Editing a nanobody against a BrnT family toxin

The target is a BrnT family toxin from Desulfovibrionaceae: MRFAWDEDKNTSNFYKHGLWLEDAWAVFQGPMTIRVDDRRDYGETRYVALGCLENTIVFLAYALRDGAVRVISMRRANKAERKIYEAEAQV

The starting binder is a nanobody, numbered sequentially along its chain: QVKLEESGGGLVQAGGSLRLSCAASGRTSSLFLMGWFRQTPGKERELVAAIFIGNGIRHYADSVKGRFTISRDNAKSTVYLQMNSLKPEDTAVYYCAAYSVPSRKDYWGPGTQVTVSS

Folding the sequences together gives this model.
């Protein structure tokens, strides 16, 4: 079982959002809110989550595929998402 | 530097239950993910259940949701798979797996056979 990402997407995620996908493992060390992303048929189960990376609340998308946790994207949470996280990810 | 050993497999009738255990030894403080895979002959290993060590979040394959439960005992570095309402389709070799960070290395147990008879 692995924790993985696509290297081209890691690079594009940094240029677009200022965050490296390779750092997403740290989000899984603390409180998260998680939902199945059922807005589309991706051909796989995808999850969206709110969590914390250092002092920043982030929105994280990932999937379970081929025996791995695959990180798809990560960005800073917007104001509404931060309020959801603060209300729901209470310890 | 991590060794995984499964136990609890065996023969059970359909509708029955089994509890698998996976004991981790060695440098277990680096473990990030633990879980269970299963494999039938001629097919690829498939994920059954996983747990994140840091926050306890759990994931399940659709085929086992509501019937199987993954849990862990941090004091013993042990992960469990409670398998209820077993079906003949659940017959497989079950493998414990773990993933460490920052080394980004995966570890596998030798596997335990689960056979569900009708």
């Amino acid at each position: 079982m692995r924790f993985a990402w696509d290297e081209d997407k890691n690079t594009s995620n940094f240029y677009k959002h200022g965050l490296w996908l390779e750092d997403a493992w740290a989000v899984f060390q603390g409180p998260m809110t998680i939902r199945v992303d059922d807005r589309r048929d991706y051909g796989e189960t995808r999850y969206v989550a709110l969590g914390c990376l250092e002092n920043t609340i982030v929105f994280l998308a990932y999937a379970l595929r081929d025996g791995a946790v695959r990180v798809i994207s990560m960005r800073r949470a917007n104001k509404a998402e931060r309020k959801i996280y603060e209300a729901e990810a209470q310890v | 530097q991590v060794k995984l050993e499964e136990s609890g497999g065996g023969l059970v009738q359909a509708g029955g239950s089994l509890r698998l255990s996976c004991a981790a030894s060695g440098r277990t403080s680096s473990l990030f993910l633990m879980g269970w895979f299963r494999q039938t002959p001629g097919k690829e290993r498939e994920l059954v259940a996983a747990i994140f060590i840091g926050n306890g979040i759990r994931h399940y394959a659709d085929s086992v949701k509501g019937r199987f439960t993954i849990s862990r005992d941090n004091a013993k570095s042990t992960v469990y798979l409670q398998m209820n309402s077993l079906k003949p389709e659940d017959t497989a070799v079950y493998y414990c797996a773990a993933y460490s960070v920052p080394s980004r290395k995966d570890y596998w147990g030798p596997g335990t056979q689960v056979t569900v008879s009708s």

Every structure and change in binding described here is a computed prediction, not a measurement.

Round 1. The edit is Y99R, in the binder's CDR3 loop. Y99 lies against target M1, R2 and F3 and hydrogen-bonds to the F3 backbone. The prediction is much weaker binding, so the starting design remains the running best. No reliable pose emerges, but a plausible cause is that arginine brings positive charge beside target R2.

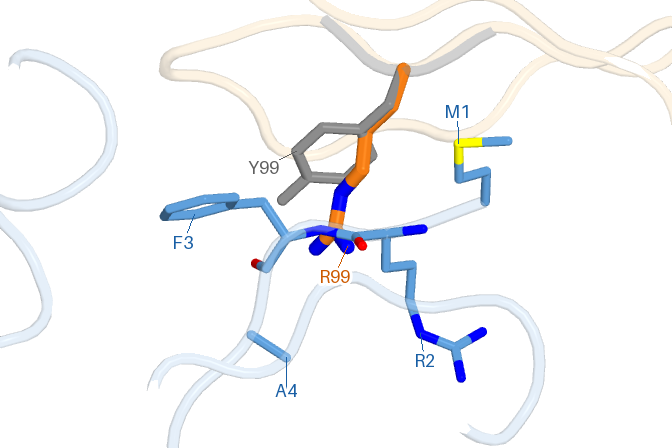
Y99R overlaid on the earlier pose near target M1, R2 and F3, with the old side chain gray, the new one orange and target residues blue. Here and below, any dashes link polar atoms that lie close in one sampled model; the text follows the consensus of the predictions, so the two can differ.

Round 2. In G54F+H59F+Y99D, two CDR2 edits accompany another at position 99. G54 grazes target F28 and Q29, while H59 rests on target Y47, Y62 and L64 and hydrogen-bonds to Y62. The binder bearing these edits is predicted to fall far short of the running best. Its placement is uncertain, and the loss cannot be assigned to any one edit.

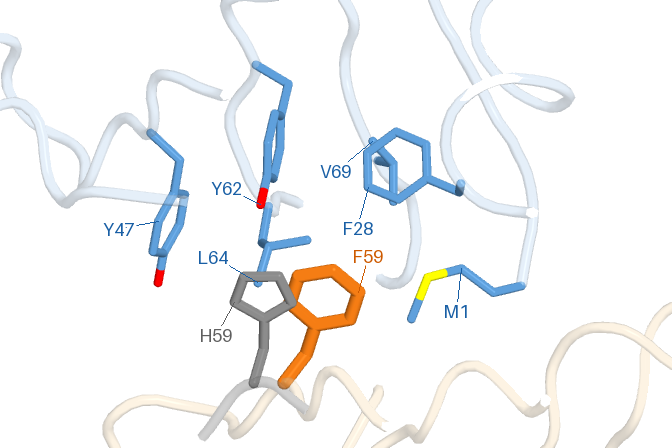
H59F among target Y47, Y62 and L64.

Round 3. V101F enlarges a CDR3 valine that touches only target W25. Carrying it, the binder is predicted to bind far better and becomes the running best. F101 reaches target F3 and W5 as well as W25, suggesting that its ring fills an aromatic cluster too wide for valine. The gain comes even though binder I57 loses target M32 and binder Y99 loses its backbone hydrogen bond.

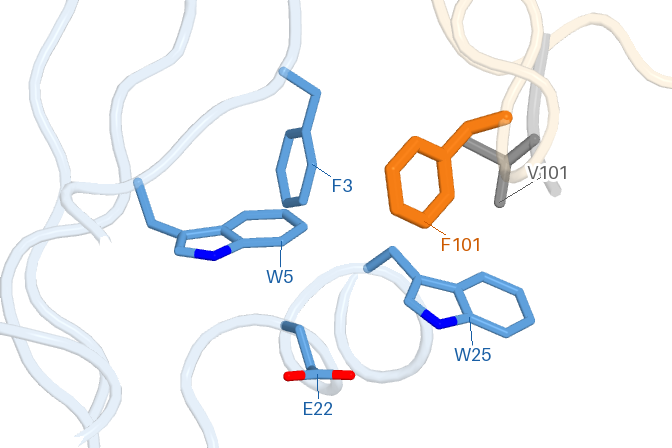
V101F beside target F3, W5 and W25.

Round 4. F52Y+F101Y adds a hydroxyl to two rings: F52 in CDR2, which contacts target F28 and V69, and F101 in the aromatic cluster. Predicted binding drops sharply, and the pair is discarded. The binder adopts a different pose, with Y52 against target W20, D23, L53 and E54, hydrogen-bonded to D23, and Y101 against target T56, I57, R76 and R82. The original hydrophobic site may accommodate the hydroxyls poorly.

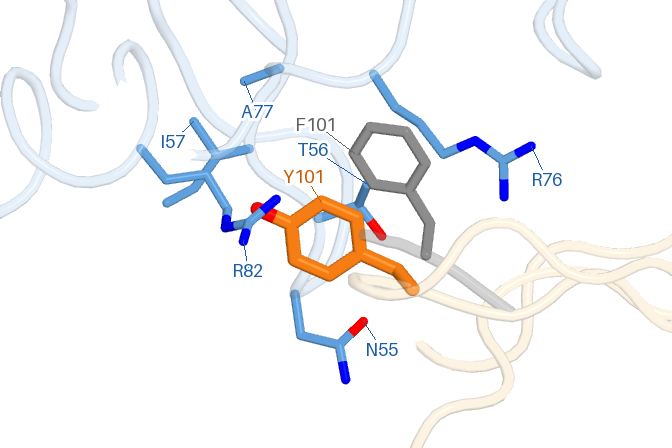
F101Y near target T56, I57, R76 and R82, with the old binder overlaid on the new pose.

Round 5. G54F+N55Y+A97T enlarges three residues. N55, in CDR2, touches target F28 and hydrogen-bonds to the backbone of F28 and G30. G54 brushes target F28 and Q29, and A97 in CDR3 brushes target M1. This variant is predicted to underperform the running best badly. It has no dependable pose; losing the asparagine's hydrogen bonds and crowding the interface are both possible causes.

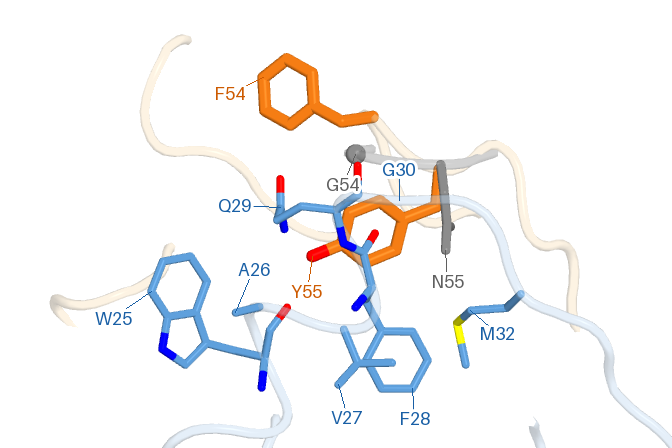
G54F+N55Y overlaid on the earlier pose near target F28, Q29 and G30.

Round 6. Y99E+S103T changes CDR3, where Y99 lies along target M1, R2 and F3 and S103 has no lasting contact. With this pair, the binder is expected to bind better, and both edits are carried forward. E99 touches target M1 and R2 and hydrogen-bonds to the F3 backbone, while T103 stays out of steady contact. Binder R104 also bonds to that backbone, P102 gains target W25, and H59 loses a hydrogen bond to target Y47. Glutamate's charge and reach may suit the area around target R2, though its effect is not isolated.

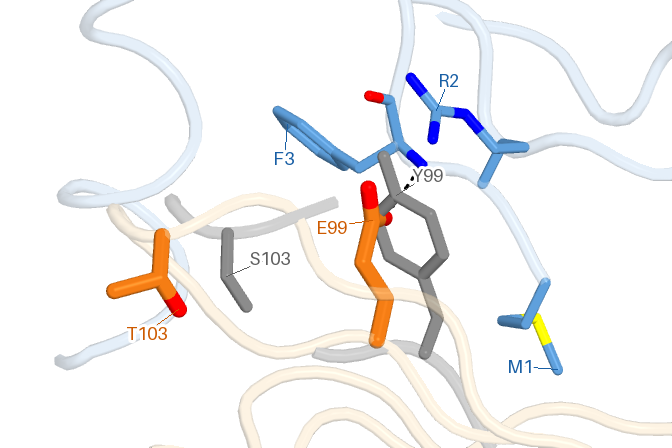
Y99E+S103T with target M1, R2 and F3.

Round 7. L31I+E99Y+R104K restores tyrosine beside target M1 and R2 and alters L31, a CDR1 residue without a steady partner. Binder R104 touches target W5, bonds to the F3 backbone and sits near the like charge of R2. The computed outcome is a large loss of binding, so the running best stands. No pose is trustworthy, and the reversion cannot be separated from the two conservative edits.

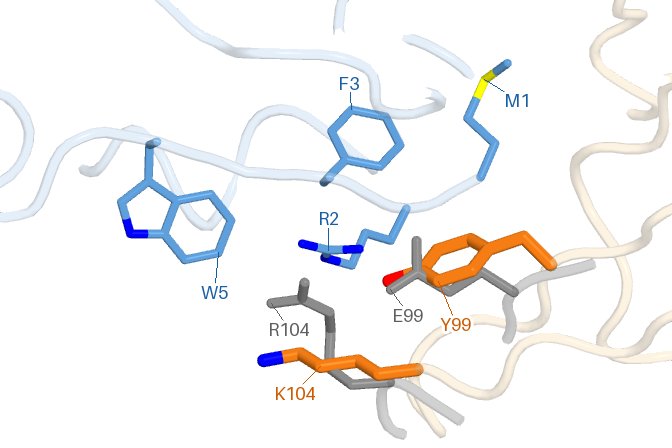
E99Y+R104K near target M1, R2, F3 and W5.

Round 8. G54K+I57V+S100V edits CDR2 and CDR3. G54 skims target F28 and Q29, I57 contacts target I34, and S100 has no persistent partner. The binder bearing all three is predicted to outperform the running best and replaces it. K54 now rests on target Q29, V57 keeps I34, and V100 still makes no steady contact. Binder N55 loses a backbone-to-backbone hydrogen bond with target F28. The lysine contact may help, but no edit can be credited alone.

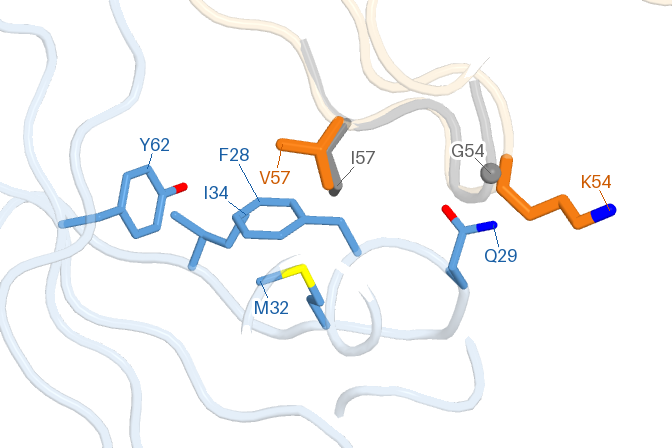
G54K+I57V beside target F28, Q29 and I34.

Round 9. F52I+A97G+D106E removes the ring that meets target F3, F28 and V69, trims A97 at the edge of target M1, and lengthens D106, a CDR3 residue against target R2. Carrying these edits, the binder is predicted to bind far worse than the running best. It cannot be placed reliably. Isoleucine may be a poor substitute for a flat ring among aromatic neighbors, although the other edits could contribute.

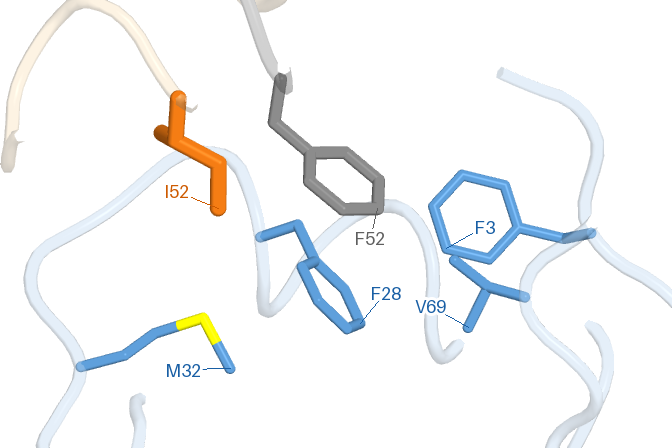
F52I among target F3, F28 and V69.

Round 10. F101L puts an aliphatic side chain where the ring contacts target F3, W5 and W25. The prediction is a steep fall in binding, so F101 stays. L101 meets only target W25 and Q29. Binder F32 gains Q29, but framework residue F37 loses target M1 and G67, and F52 loses target V69. As with valine, hydrophobicity alone seems insufficient to span the cluster.

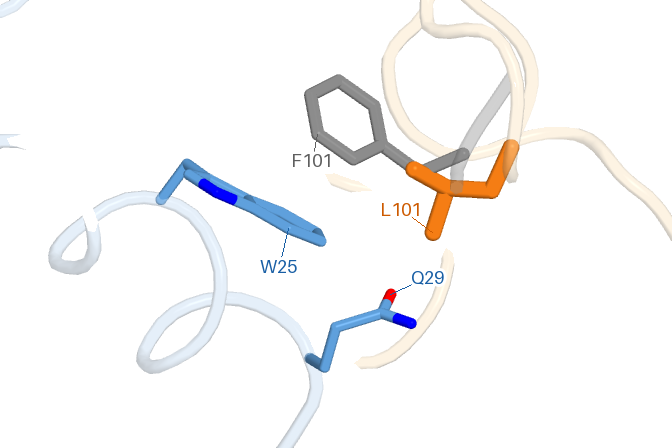
F101L near target W25 and Q29, with the old binder overlaid on the new pose.

Round 11. N55F+V57K replaces the amide bonded to the backbone of target F28 and G30, along with the valine on target I34. This binder is predicted to trail the running best by a wide margin. No convincing pose is found. Either edit could be costly, since phenylalanine cannot reproduce the amide's hydrogen bonds and lysine brings charge to a hydrophobic contact.

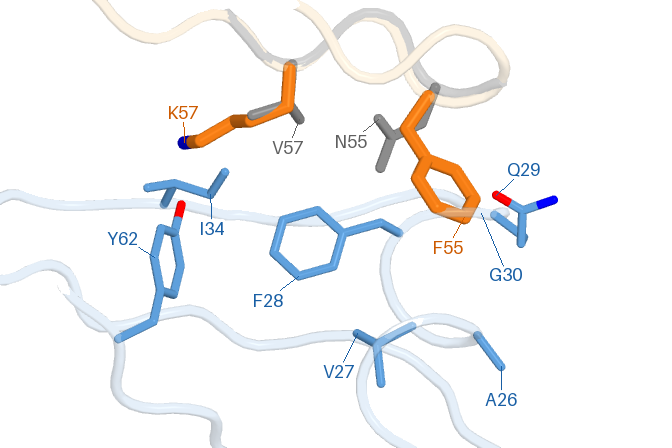
N55F+V57K overlaid on the earlier pose near target F28, G30 and I34.

Round 12. N55Y+E99Y+F101V changes two residues that bond to target backbone, N55 at F28 and G30 and E99 at F3, plus the ring in the aromatic cluster. With these edits, the binder is expected to bind much more weakly than the running best. Its pose is unresolved. Undoing round 3 probably accounts for part of the loss.

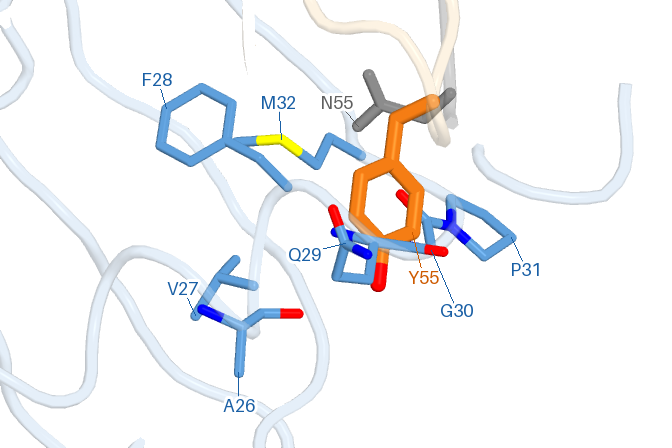
N55Y overlaid on the earlier pose beside target F28, Q29 and G30.

Round 13. A50R+E99D enlarges a CDR2 alanine that touches target M1 and shortens the glutamate bonded to the target's F3 backbone. Computed binding is greatly reduced, and neither edit is kept. Without a reliable pose, the reasons are tentative: arginine may not fit against M1, and aspartate may keep the charge but lack the reach.

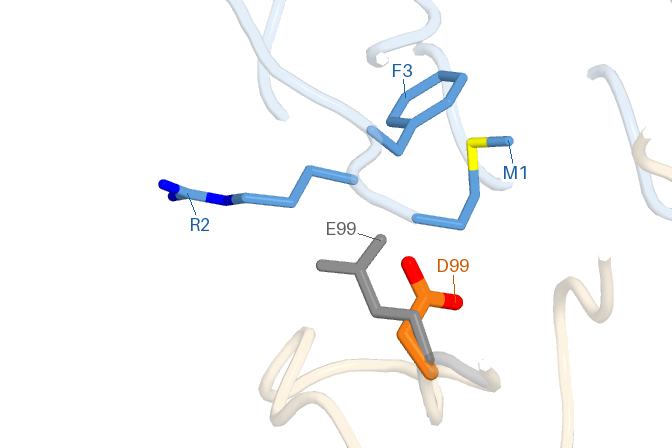
E99D overlaid on the earlier pose near target M1, R2 and F3.

Round 14. H59F alone replaces the histidine that sits against target Y47, Y62 and L64 and hydrogen-bonds to Y62. The binder bearing it is predicted to perform far below the running best. F59 touches target L64 and G67 and leaves both tyrosines, while binder F37 loses target M1 and G67. Histidine's ring nitrogens probably supply a polar interaction that phenylalanine cannot.

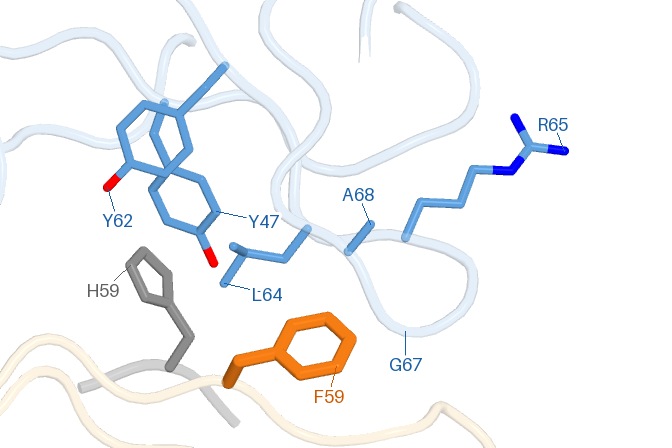
H59F with target Y47, Y62, L64 and G67.

Round 15. P102Y replaces the CDR3 proline lying against target W25. Carrying it, the binder is modelled as binding far worse than the running best. Y102 finds no steady partner, and the neighboring F101 loses target F3. Proline restricts the backbone, so it may both contact W25 and hold the loop in a shape that seats F101.

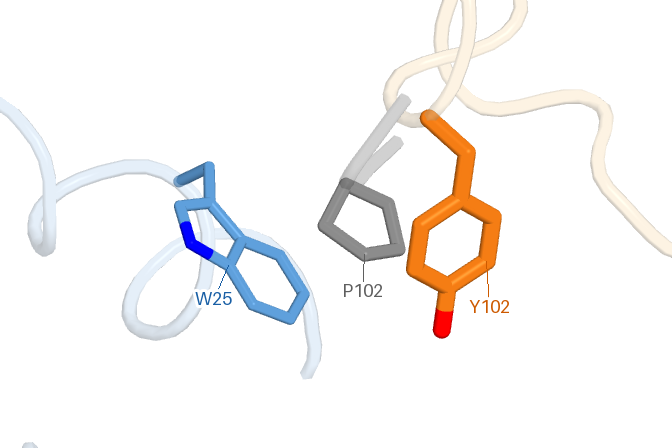
P102Y beside target W25.

Round 16. H59L+D106W replaces the histidine at target Y47, Y62 and L64 and the aspartate at target R2. The prediction is far weaker binding, leaving the running best unchanged. L59 retains only L64, and W106 lies on target M1. Binder E99 and R104 gain hydrogen bonds to the M1 backbone, but F37 loses target M1 and G67, and F32 trades target F28 for Q29. The loss of both tyrosines echoes round 14, though the bulky tryptophan may also disturb the fit.

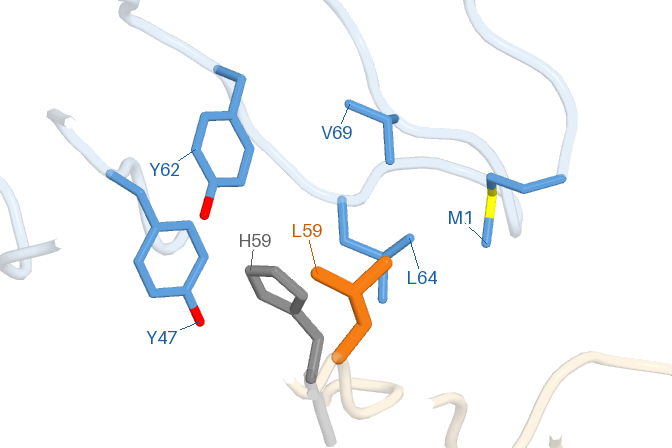
H59L near target Y47, Y62 and L64.

Round 17. F101Y, this time alone, adds a hydroxyl to the ring touching target F3, W5 and W25. This binder is predicted to underperform the running best, though less severely than F101L. Y101 keeps F3 and W25 and hydrogen-bonds to the F3 backbone, but loses W5, while binder H59 loses target L64. The ring seems to preserve part of the fit, with the new bond failing to repay the lost contacts.

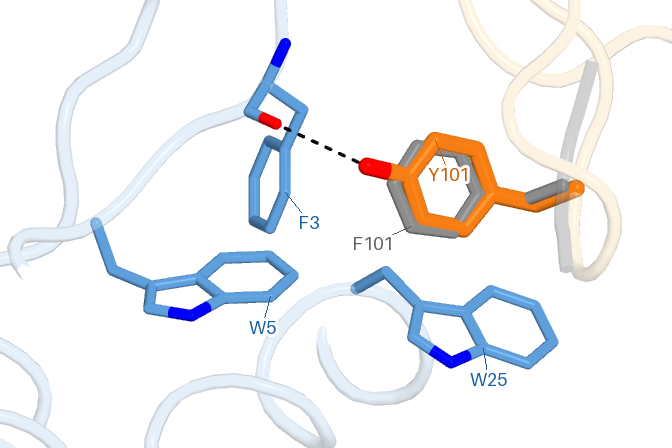
F101Y among target F3, W5 and W25.

Round 18. N55K+D106Q changes the asparagine bonded to target F28 and G30 and neutralizes the aspartate against target R2. Carrying both, the binder is predicted to bind far worse than the running best. There is no credible pose to inspect. Lost backbone hydrogen bonds, lost attraction to R2, or both could be responsible.

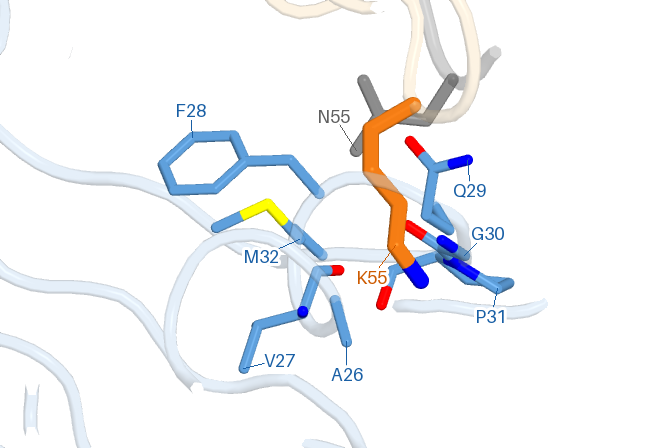
N55K overlaid on the earlier pose near target F28, Q29 and G30.

The best design overall comes from round 8 and carries G54K+I57V+Y99E+S100V+V101F+S103T. It has a confidently modelled interface and is predicted to bind far better than the start. Its sequence is: QVKLEESGGGLVQAGGSLRLSCAASGRTSSLFLMGWFRQTPGKERELVAAIFIKNGVRHYADSVKGRFTISRDNAKSTVYLQMNSLKPEDTAVYYCAAEVFPTRKDYWGPGTQVTVSS

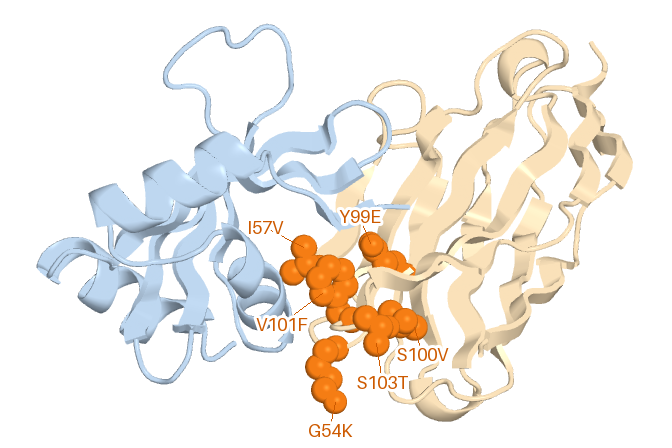
The whole final complex, with the target pale blue, the binder pale orange and side chains that differ from the start as orange spheres.

The predictions favor a binder that covers this target's exposed hydrophobic residues and adds a few well-placed hydrogen bonds. The clearest preference is phenylalanine at binder position 101, spanning target F3, W5 and W25; valine, leucine and tyrosine all fare worse. Single edits also support proline at 102, against target W25, and histidine at 59, hydrogen-bonded to target Y62.

Combined edits give less certain support for phenylalanine at 52 against target F3, F28 and V69, asparagine at 55 on the backbone of target F28 and G30, and a small residue at 50 against target M1. Near target R2 and F3, they favor glutamate at 99 and aspartate at 106. Binder F32, L33, F37 and L47 complete the hydrophobic surface but are never varied.

The predictions argue against arginine near the target's N terminus, against exchanging hydrogen-bonding residues for hydrophobic ones, and against assuming that an added hydroxyl on a well-fitted ring is harmless.